A nanobody against an HPt domain-containing protein

The target is an HPt (histidine phosphotransfer) domain-containing protein from Bacteroidota, and the sequence used may be just one domain of it. Its binding site is almost entirely helical.

Target sequence: MEQPNLNYIKELSGGDAGFEKKLIGVVQTELPQEIAEYEGNMNDSAFAKAAENVHKIKHKLGIVGLEKGYELAIAYEDELKEGKSTLKEEFDSILTAVIHFIKDL

Starting nanobody: QVQLVESGGGLVQPGGSLRLSCAASGSLFDADLVGWYRQAPGEQRESVASMTSLGLTNYADSVKGRFTISRDNAKNTVALQMNSLKPEDTAVYYCHAFVFVDGKARNYWGQGTQVTVSS

Here is the predicted structure of the unmutated complex.
Amino acid sequence: MEQPNLNYIKELSGGDAGFEKKLIGVVQTELPQEIAEYEGNMNDSAFAKAAENVHKIKHKLGIVGLEKGYELAIAYEDELKEGKSTLKEEFDSILTAVIHFIKDL
Amino acid sequence: QVQLVESGGGLVQPGGSLRLSCAASGSLFDADLVGWYRQAPGEQRESVASMTSLGLTNYADSVKGRFTISRDNAKNTVALQMNSLKPEDTAVYYCHAFVFVDGKARNYWGQGTQVTVSS
Repeated sequence: MEQPNLNYIKELSGGDAGFEKKLIGVVQTELPQEIAEYEGNMNDSAFAKAAENVHKIKHKLGIVGLEKGYELAIAYEDELKEGKSTLKEEFDSILTAVIHFIKDL
Repeated sequence: QVQLVESGGGLVQPGGSLRLSCAASGSLFDADLVGWYRQAPGEQRESVASMTSLGLTNYADSVKGRFTISRDNAKNTVALQMNSLKPEDTAVYYCHAFVFVDGKARNYWGQGTQVTVSS
């Protein structure tokens, strides 16, 4: 099954350890803030704003190698724009896994 | 596709100032990271300043307090204000954008602009 990893970041970095560290840092610093904003918007039922959060979050999912998580986030972003949240539990579980992953880096 | 074009380089005396600008032909709105790198002859390219999509900045220690990165969404540009310039700042400066689109990440680089700090 799919798990977060650094393989794509290493590929994108092409052996540049400085750039690799920079990309990891972007994920570590931005993802928690984006998740907090997402949770606030969901608590307020501001689904259009939550979709904007999911848009940026899905980039981080793709960067850490979660291809299926990225596809799920596309569908979730789209349904939020329509006022639906049927994929929320599945998406939130992915976020929990990624947060634990980036914490151990 | 994103094309980046730098401007504002030139010759300046130590202690002087320059403002670099980077115009993008495509939207930088989806860029997860924008920034400036520099490369002196015979040296590796190094990160000078960067800004995330949330506006969080990072600077090389050698430029902290002297350089300021900014973004102008209306003009779709990224700028670098360089004050208190030193001979050690002499390099070609490159604009950089890291963009995730259509399930793939891409790095875009400008052609570079020369900054020369000489008495």

Numbering runs sequentially along each chain and follows no antibody scheme. On the target, Tyr8, Leu12, Phe19, Val26, Ile63 and Tyr70 offer nonpolar surface, alongside His55, His59, Lys22 and several glutamates. All structures and effects here are computed, not measured: each outcome comes from comparing predicted interfaces. Every trial modifies the reference, the best design up to that point, and mutations always refer to the nanobody.

The first trial makes D30G in CDR1, and computed binding goes down sharply. Asp30 hydrogen-bonds to the target's His55, whereas with glycine the complex cannot be placed reliably. The lost bond could matter, but so could the extra freedom that glycine gives the loop. The starting design remains the reference.

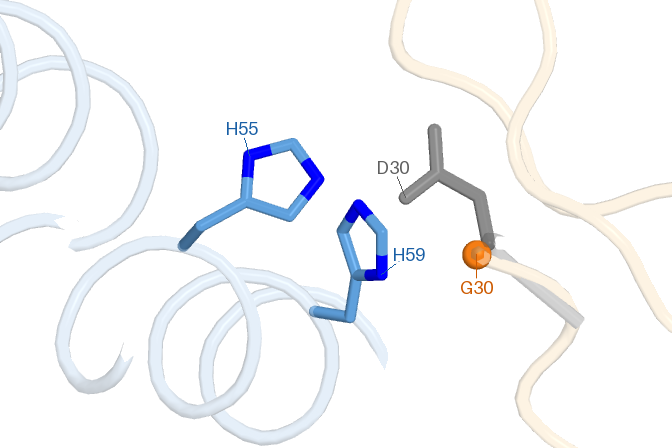
D30G with the target's His55 and His59, with the old side chain gray, the new one orange and target residues blue. The close-ups each come from a single predicted structure, whose polar contacts are dashed; a bond that most other predictions lack is treated as absent in the text.

With D32Y+T52I+L54S, spanning CDR1 and CDR2, the nanobody is predicted to bind much more tightly. Asp32 had a hydrogen bond to the target's His59 and a salt bridge to its Lys60, but sat near the like charge of Glu30. Tyr32 instead rests against the target's Leu12, His59 and Ile63. Ile52 trades threonine's hydrogen bond to Glu30 for contact with the target's Val26, while Ser54 hydrogen-bonds to Glu30, which leucine had bonded through its backbone.

The pose also shifts, carrying the nanobody's Leu33 from the target's Lys22 and Val26 to Leu12 and Phe19. Less repulsion and better nonpolar burial are plausible causes, though no single mutation can be credited. All three enter the reference.

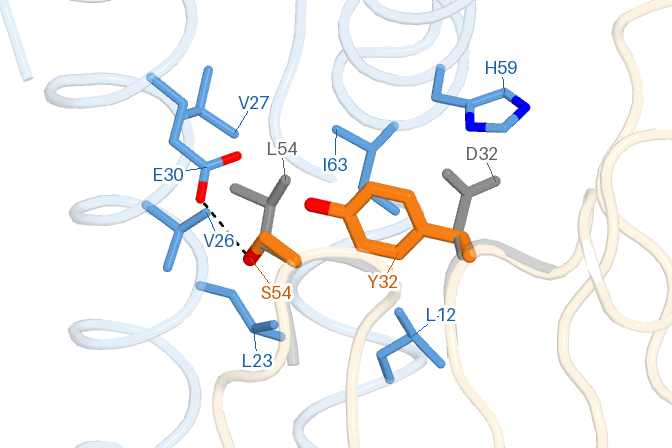
D32Y and L54S, with the old binder laid onto the new pose, near the target's Leu12, Val26, Glu30, His59 and Ile63.

A105G in CDR3 increases predicted affinity. The backbone hydrogen bond to the target's Tyr8 survives, while alanine's nonpolar contact with that residue disappears, as does the contact of the nanobody's Tyr32 with the target's Leu12. These losses do not explain a gain; perhaps glycine lets the loop settle more comfortably. It is carried forward.

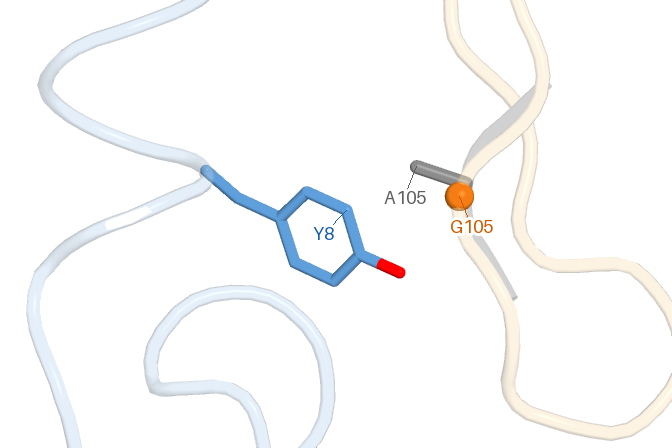
A105G beside the target's Tyr8.

N107H, also in CDR3, leaves computed binding about level. Histidine keeps asparagine's hydrogen bond to the target's Glu11 and lies more closely against it, so either polar side chain seems to serve. The reference keeps Asn107.

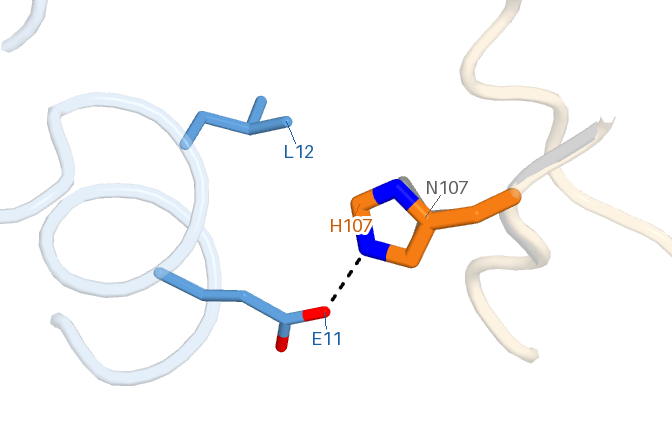
N107H with the target's Glu11 and Leu12.

After F98L in CDR3, the modelled interaction gets far weaker. Phe98 lies against the target's Tyr8 and Leu12, and the leucine variant yields no dependable pose. Since leucine is also hydrophobic, the size or flat shape of the ring probably matters. Phe98 stays.

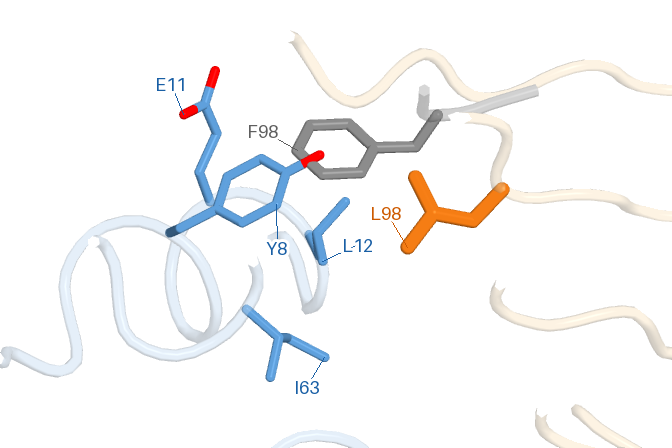
F98L with the target's Tyr8, Glu11, Leu12 and Ile63.

The CDR3 combination F100M+G105A+N107F is predicted to diminish binding greatly, and its placement is too uncertain to read new contacts. It removes the Phe100 ring from among the target's Tyr8, Gly62, Ile63 and Tyr70, restores the less favorable Ala105, and leaves side chain 107 unable to hydrogen-bond to the target's Glu11. Any of these may contribute, and none is kept.

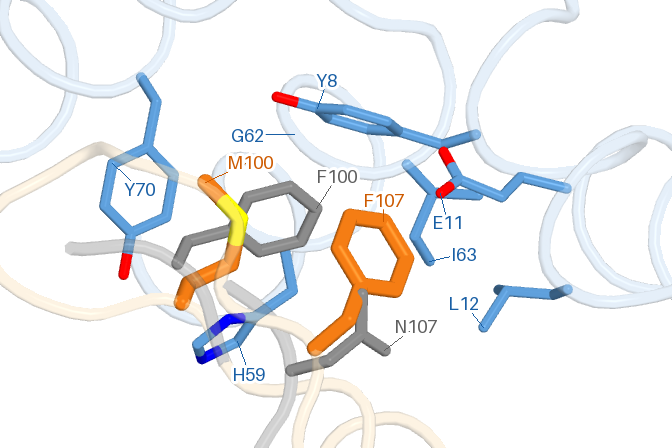
F100M and N107F near the target's Tyr8, Glu11, Gly62, Ile63 and Tyr70.

Next comes S53I in CDR2, and computed binding goes up. Serine's hydrogen bond to the target's His59 gives way to nonpolar contact with the same residue, while the nanobody's Phe29 loses touch with the target's His55. Covering the histidine may be worth more than a hydrogen bond for which water competes. Ile53 joins the reference.

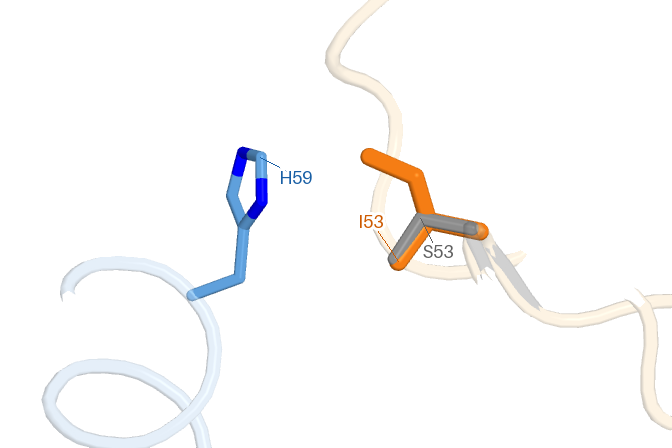
S53I beside the target's His59.

With S54T+F98S+D102Y, predicted affinity decreases steeply. Thr54 only grazes the target's Glu30, Ser98 replaces a broad aromatic contact with a hydrogen bond to the target's Tyr8, and Tyr102 in CDR3 hardly reaches the surface. The nanobody also loses its bond to His55 and the contacts of Tyr32 and Ile53 with His59. Given F98L, the missing ring is a likely contributor, though it is not isolated here. The set is discarded.

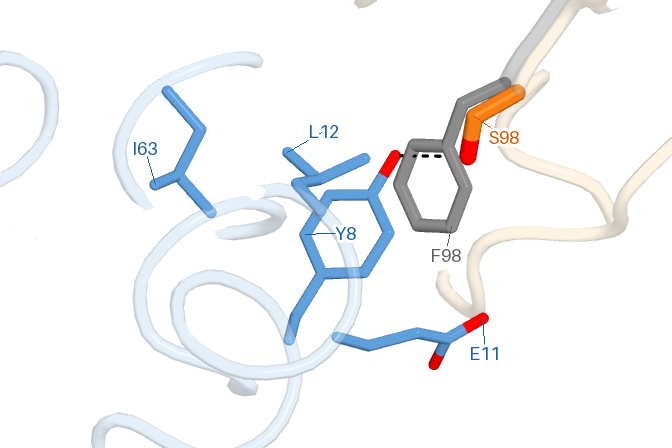
F98S with the target's Tyr8, Glu11, Leu12 and Ile63.

D102R makes no appreciable difference to the modelled interaction. Reversing the charge near the target's Glu67 and Glu71 looks attractive, but arginine merely brushes them, much as aspartate brushes Glu71. The position appears too peripheral to matter, and Asp102 remains.

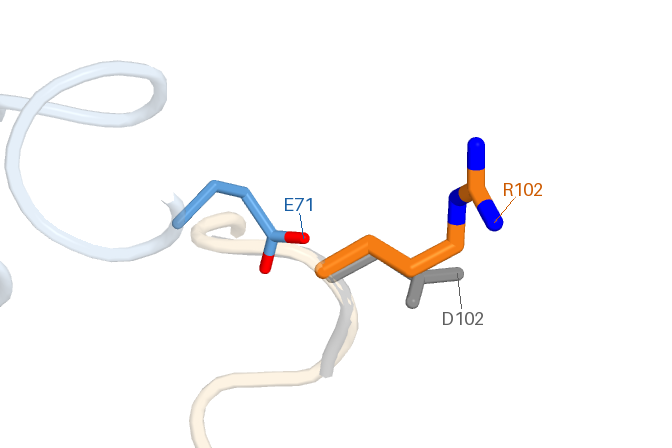
D102R near the target's Glu71.

The S54I variant is predicted to bind far more weakly. Serine's hydrogen bond to the target's Glu30 is gone, and isoleucine lies against the target's Leu23 and Ile63 instead. Other contacts rearrange, with the nanobody's Ile52 moving from Val26 to Phe19 and its Asp30 releasing His55. A small polar residue here probably helps to hold the favorable pose, so Ser54 stays.

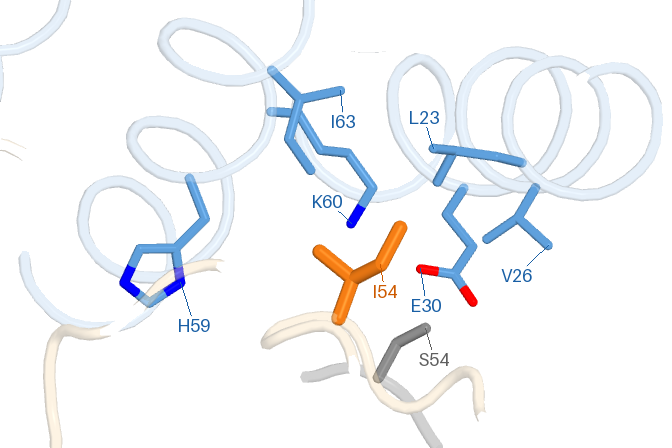
S54I among the target's Leu23, Val26, Glu30, His59, Lys60 and Ile63.

Y32F+I53S+G105A makes the modelled interaction weaker. Phe32 adds contacts with the target's Leu12 and Leu23, Ser53 hydrogen-bonds to His59 again, and Ala105 regains its contact with Tyr8, although the bond to the target's His55 is lost. Two of these mutations undo earlier gains, which could account for the decline without implicating phenylalanine. The reference is unchanged.

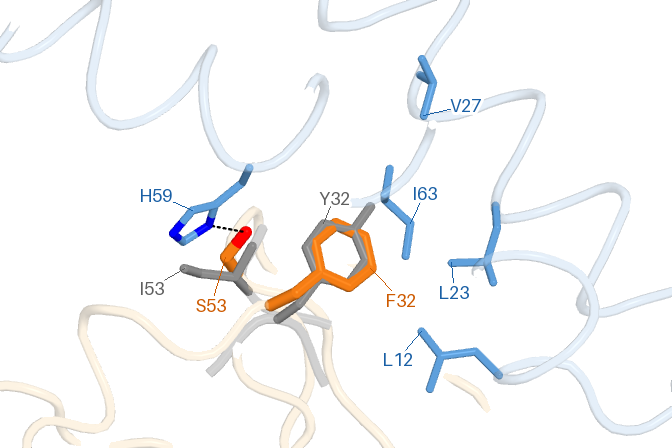
Y32F and I53S with the target's Leu12, Leu23, Val27, His59 and Ile63.

For Y32F+D102R+N107H, predicted affinity holds steady. Phe32 keeps the contact with the target's Ile63 and exchanges His59 for Leu12, Arg102 stays at the fringe, and His107 bonds to the target's Glu11. As the latter two are neutral on their own, the hydroxyl of Tyr32 is probably dispensable. None is adopted.

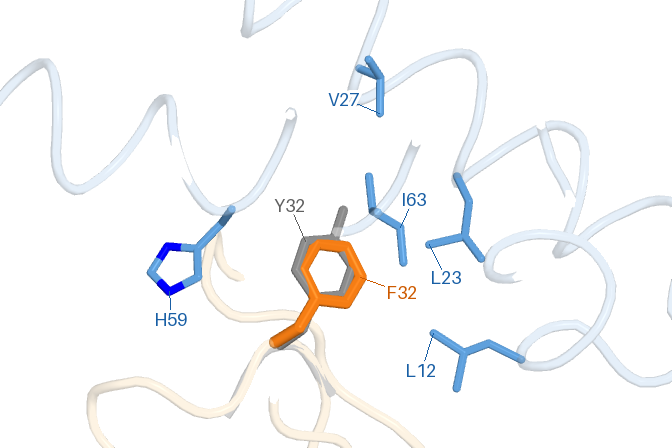
Y32F with the target's Leu12, Leu23, Val27, His59 and Ile63.

G103A in CDR3 leaves computed binding essentially where it was. Glycine skims the target's Glu67, Tyr70 and Glu71, and alanine makes fuller contact with them. There seems to be room for a methyl group but no reward for it, and Gly103 is retained.

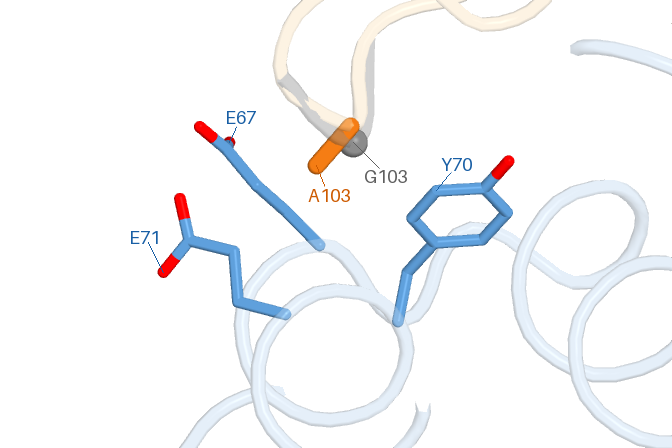
G103A with the target's Glu67, Tyr70 and Glu71.

G103W, at the same position, is predicted to diminish binding. Tryptophan meets the same target residues as alanine, but the nanobody's neighboring Lys104 loses its close fit against Glu67. The bulky ring may crowd this acidic edge, and it is not kept.

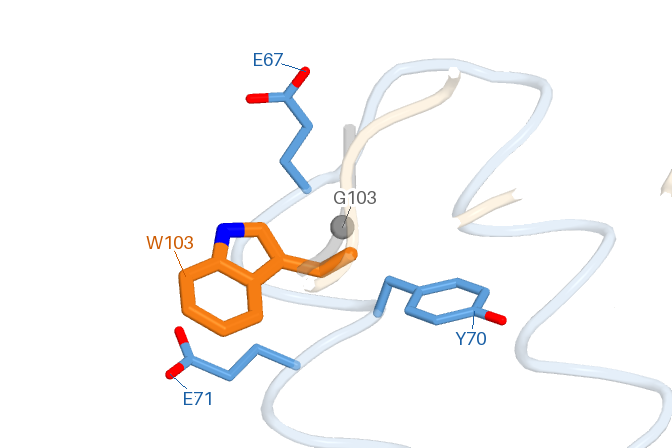
G103W with the target's Glu67, Tyr70 and Glu71.

Under T57Q in CDR2, the modelled interaction is much the same. Both side chains make only glancing contact with the target's Lys22, so glutamine's extra reach apparently finds no use. Thr57 stays.

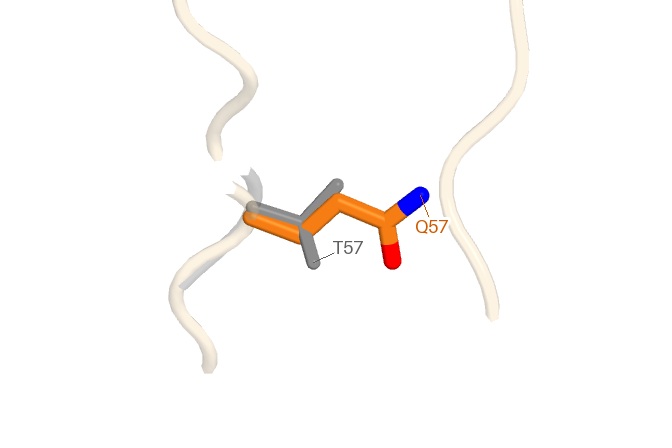
T57Q, with no target residue close enough to be drawn.

D30L has no clear effect on predicted affinity. Leucine gives up the hydrogen bond to the target's His55 and only lightly touches His55 and His59. That bond therefore looks dispensable in this pose, and the earlier drop with glycine may reflect loop flexibility or the different starting interface. The reference keeps Asp30.

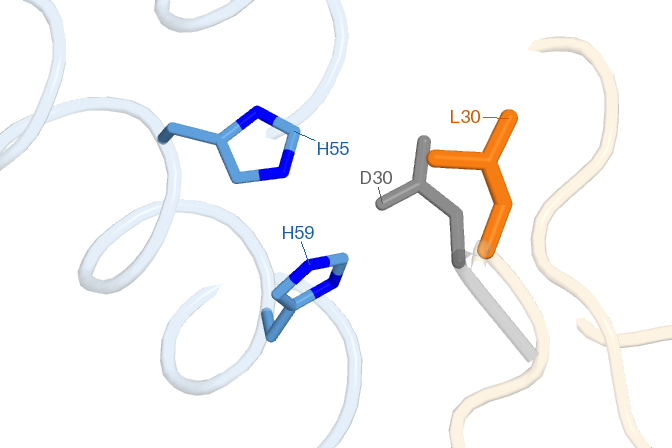
D30L with the target's His55 and His59.

With L33V+S54E+G103N, computed binding goes down. In CDR1, the shorter Val33 still reaches the target's Leu12 but not Phe19. Glu54 forms a salt bridge with the target's Lys60, yet brings its negative charge close to Glu30. Asn103 hydrogen-bonds to the target's Glu71, and the bond to His55 is lost. Repulsion and reduced nonpolar contact may outweigh the new polar pairs, though the effects cannot be separated. These mutations are left out.

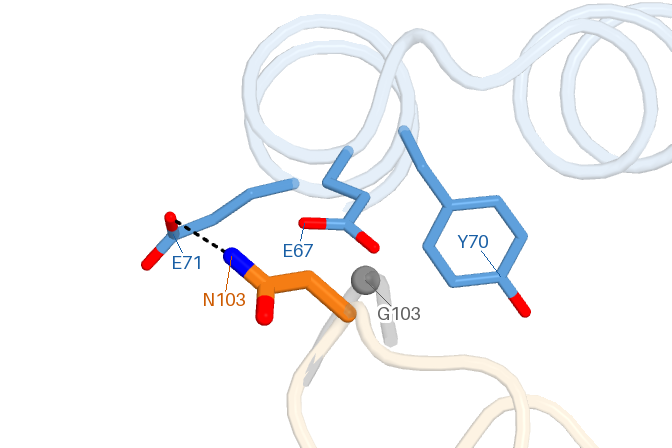
G103N with the target's Glu67, Tyr70 and Glu71.

The best design overall carries D32Y+T52I+S53I+L54S+A105G. It is predicted to bind much more tightly than the starting nanobody, and its interface is modelled with confidence.

Final nanobody: QVQLVESGGGLVQPGGSLRLSCAASGSLFDAYLVGWYRQAPGEQRESVASMIISGLTNYADSVKGRFTISRDNAKNTVALQMNSLKPEDTAVYYCHAFVFVDGKGRNYWGQGTQVTVSS

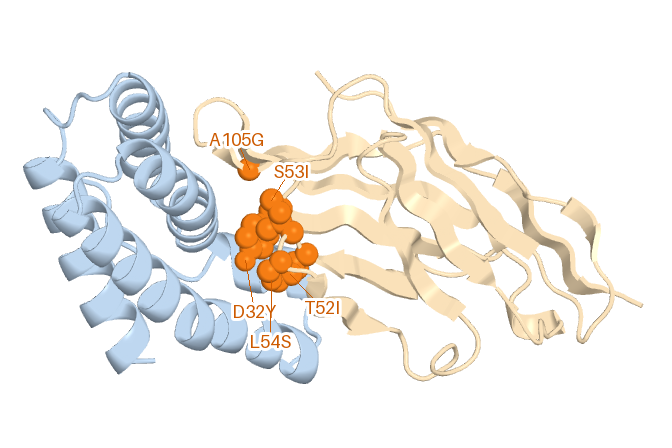
The whole final complex, with the target pale blue, the nanobody pale orange and the side chains that differ from the start as orange spheres.

Against this target, the predictions favor aromatic and aliphatic cover for the nonpolar surface. The nanobody's Phe98 lies on the target's Tyr8 and Leu12, and its Phe100 spans Tyr8, Gly62, Ile63 and Tyr70, though only position 98 is tested alone. An aromatic residue at nanobody position 32 meets the target's Ile63, with Leu33 on Phe19, Ile52 on Val26 and Ile53 on His59. Small residues are favored at two nanobody positions: serine at 54, bonded to the target's Glu30, and glycine at 105, whose backbone bonds to Tyr8. A hydrogen-bonding side chain at 107 suits the target's Glu11, and the nanobody's Lys104 forms a salt bridge with Glu67.

The predictions argue against losing the ring at nanobody position 98, a bulky hydrophobe at 54, tryptophan at 103, glycine at 30 in the starting design and, less certainly, acidic side chains near the target's Glu30. Positions 57 and 102 tolerate the single mutations tried, but gain nothing from them in computed binding.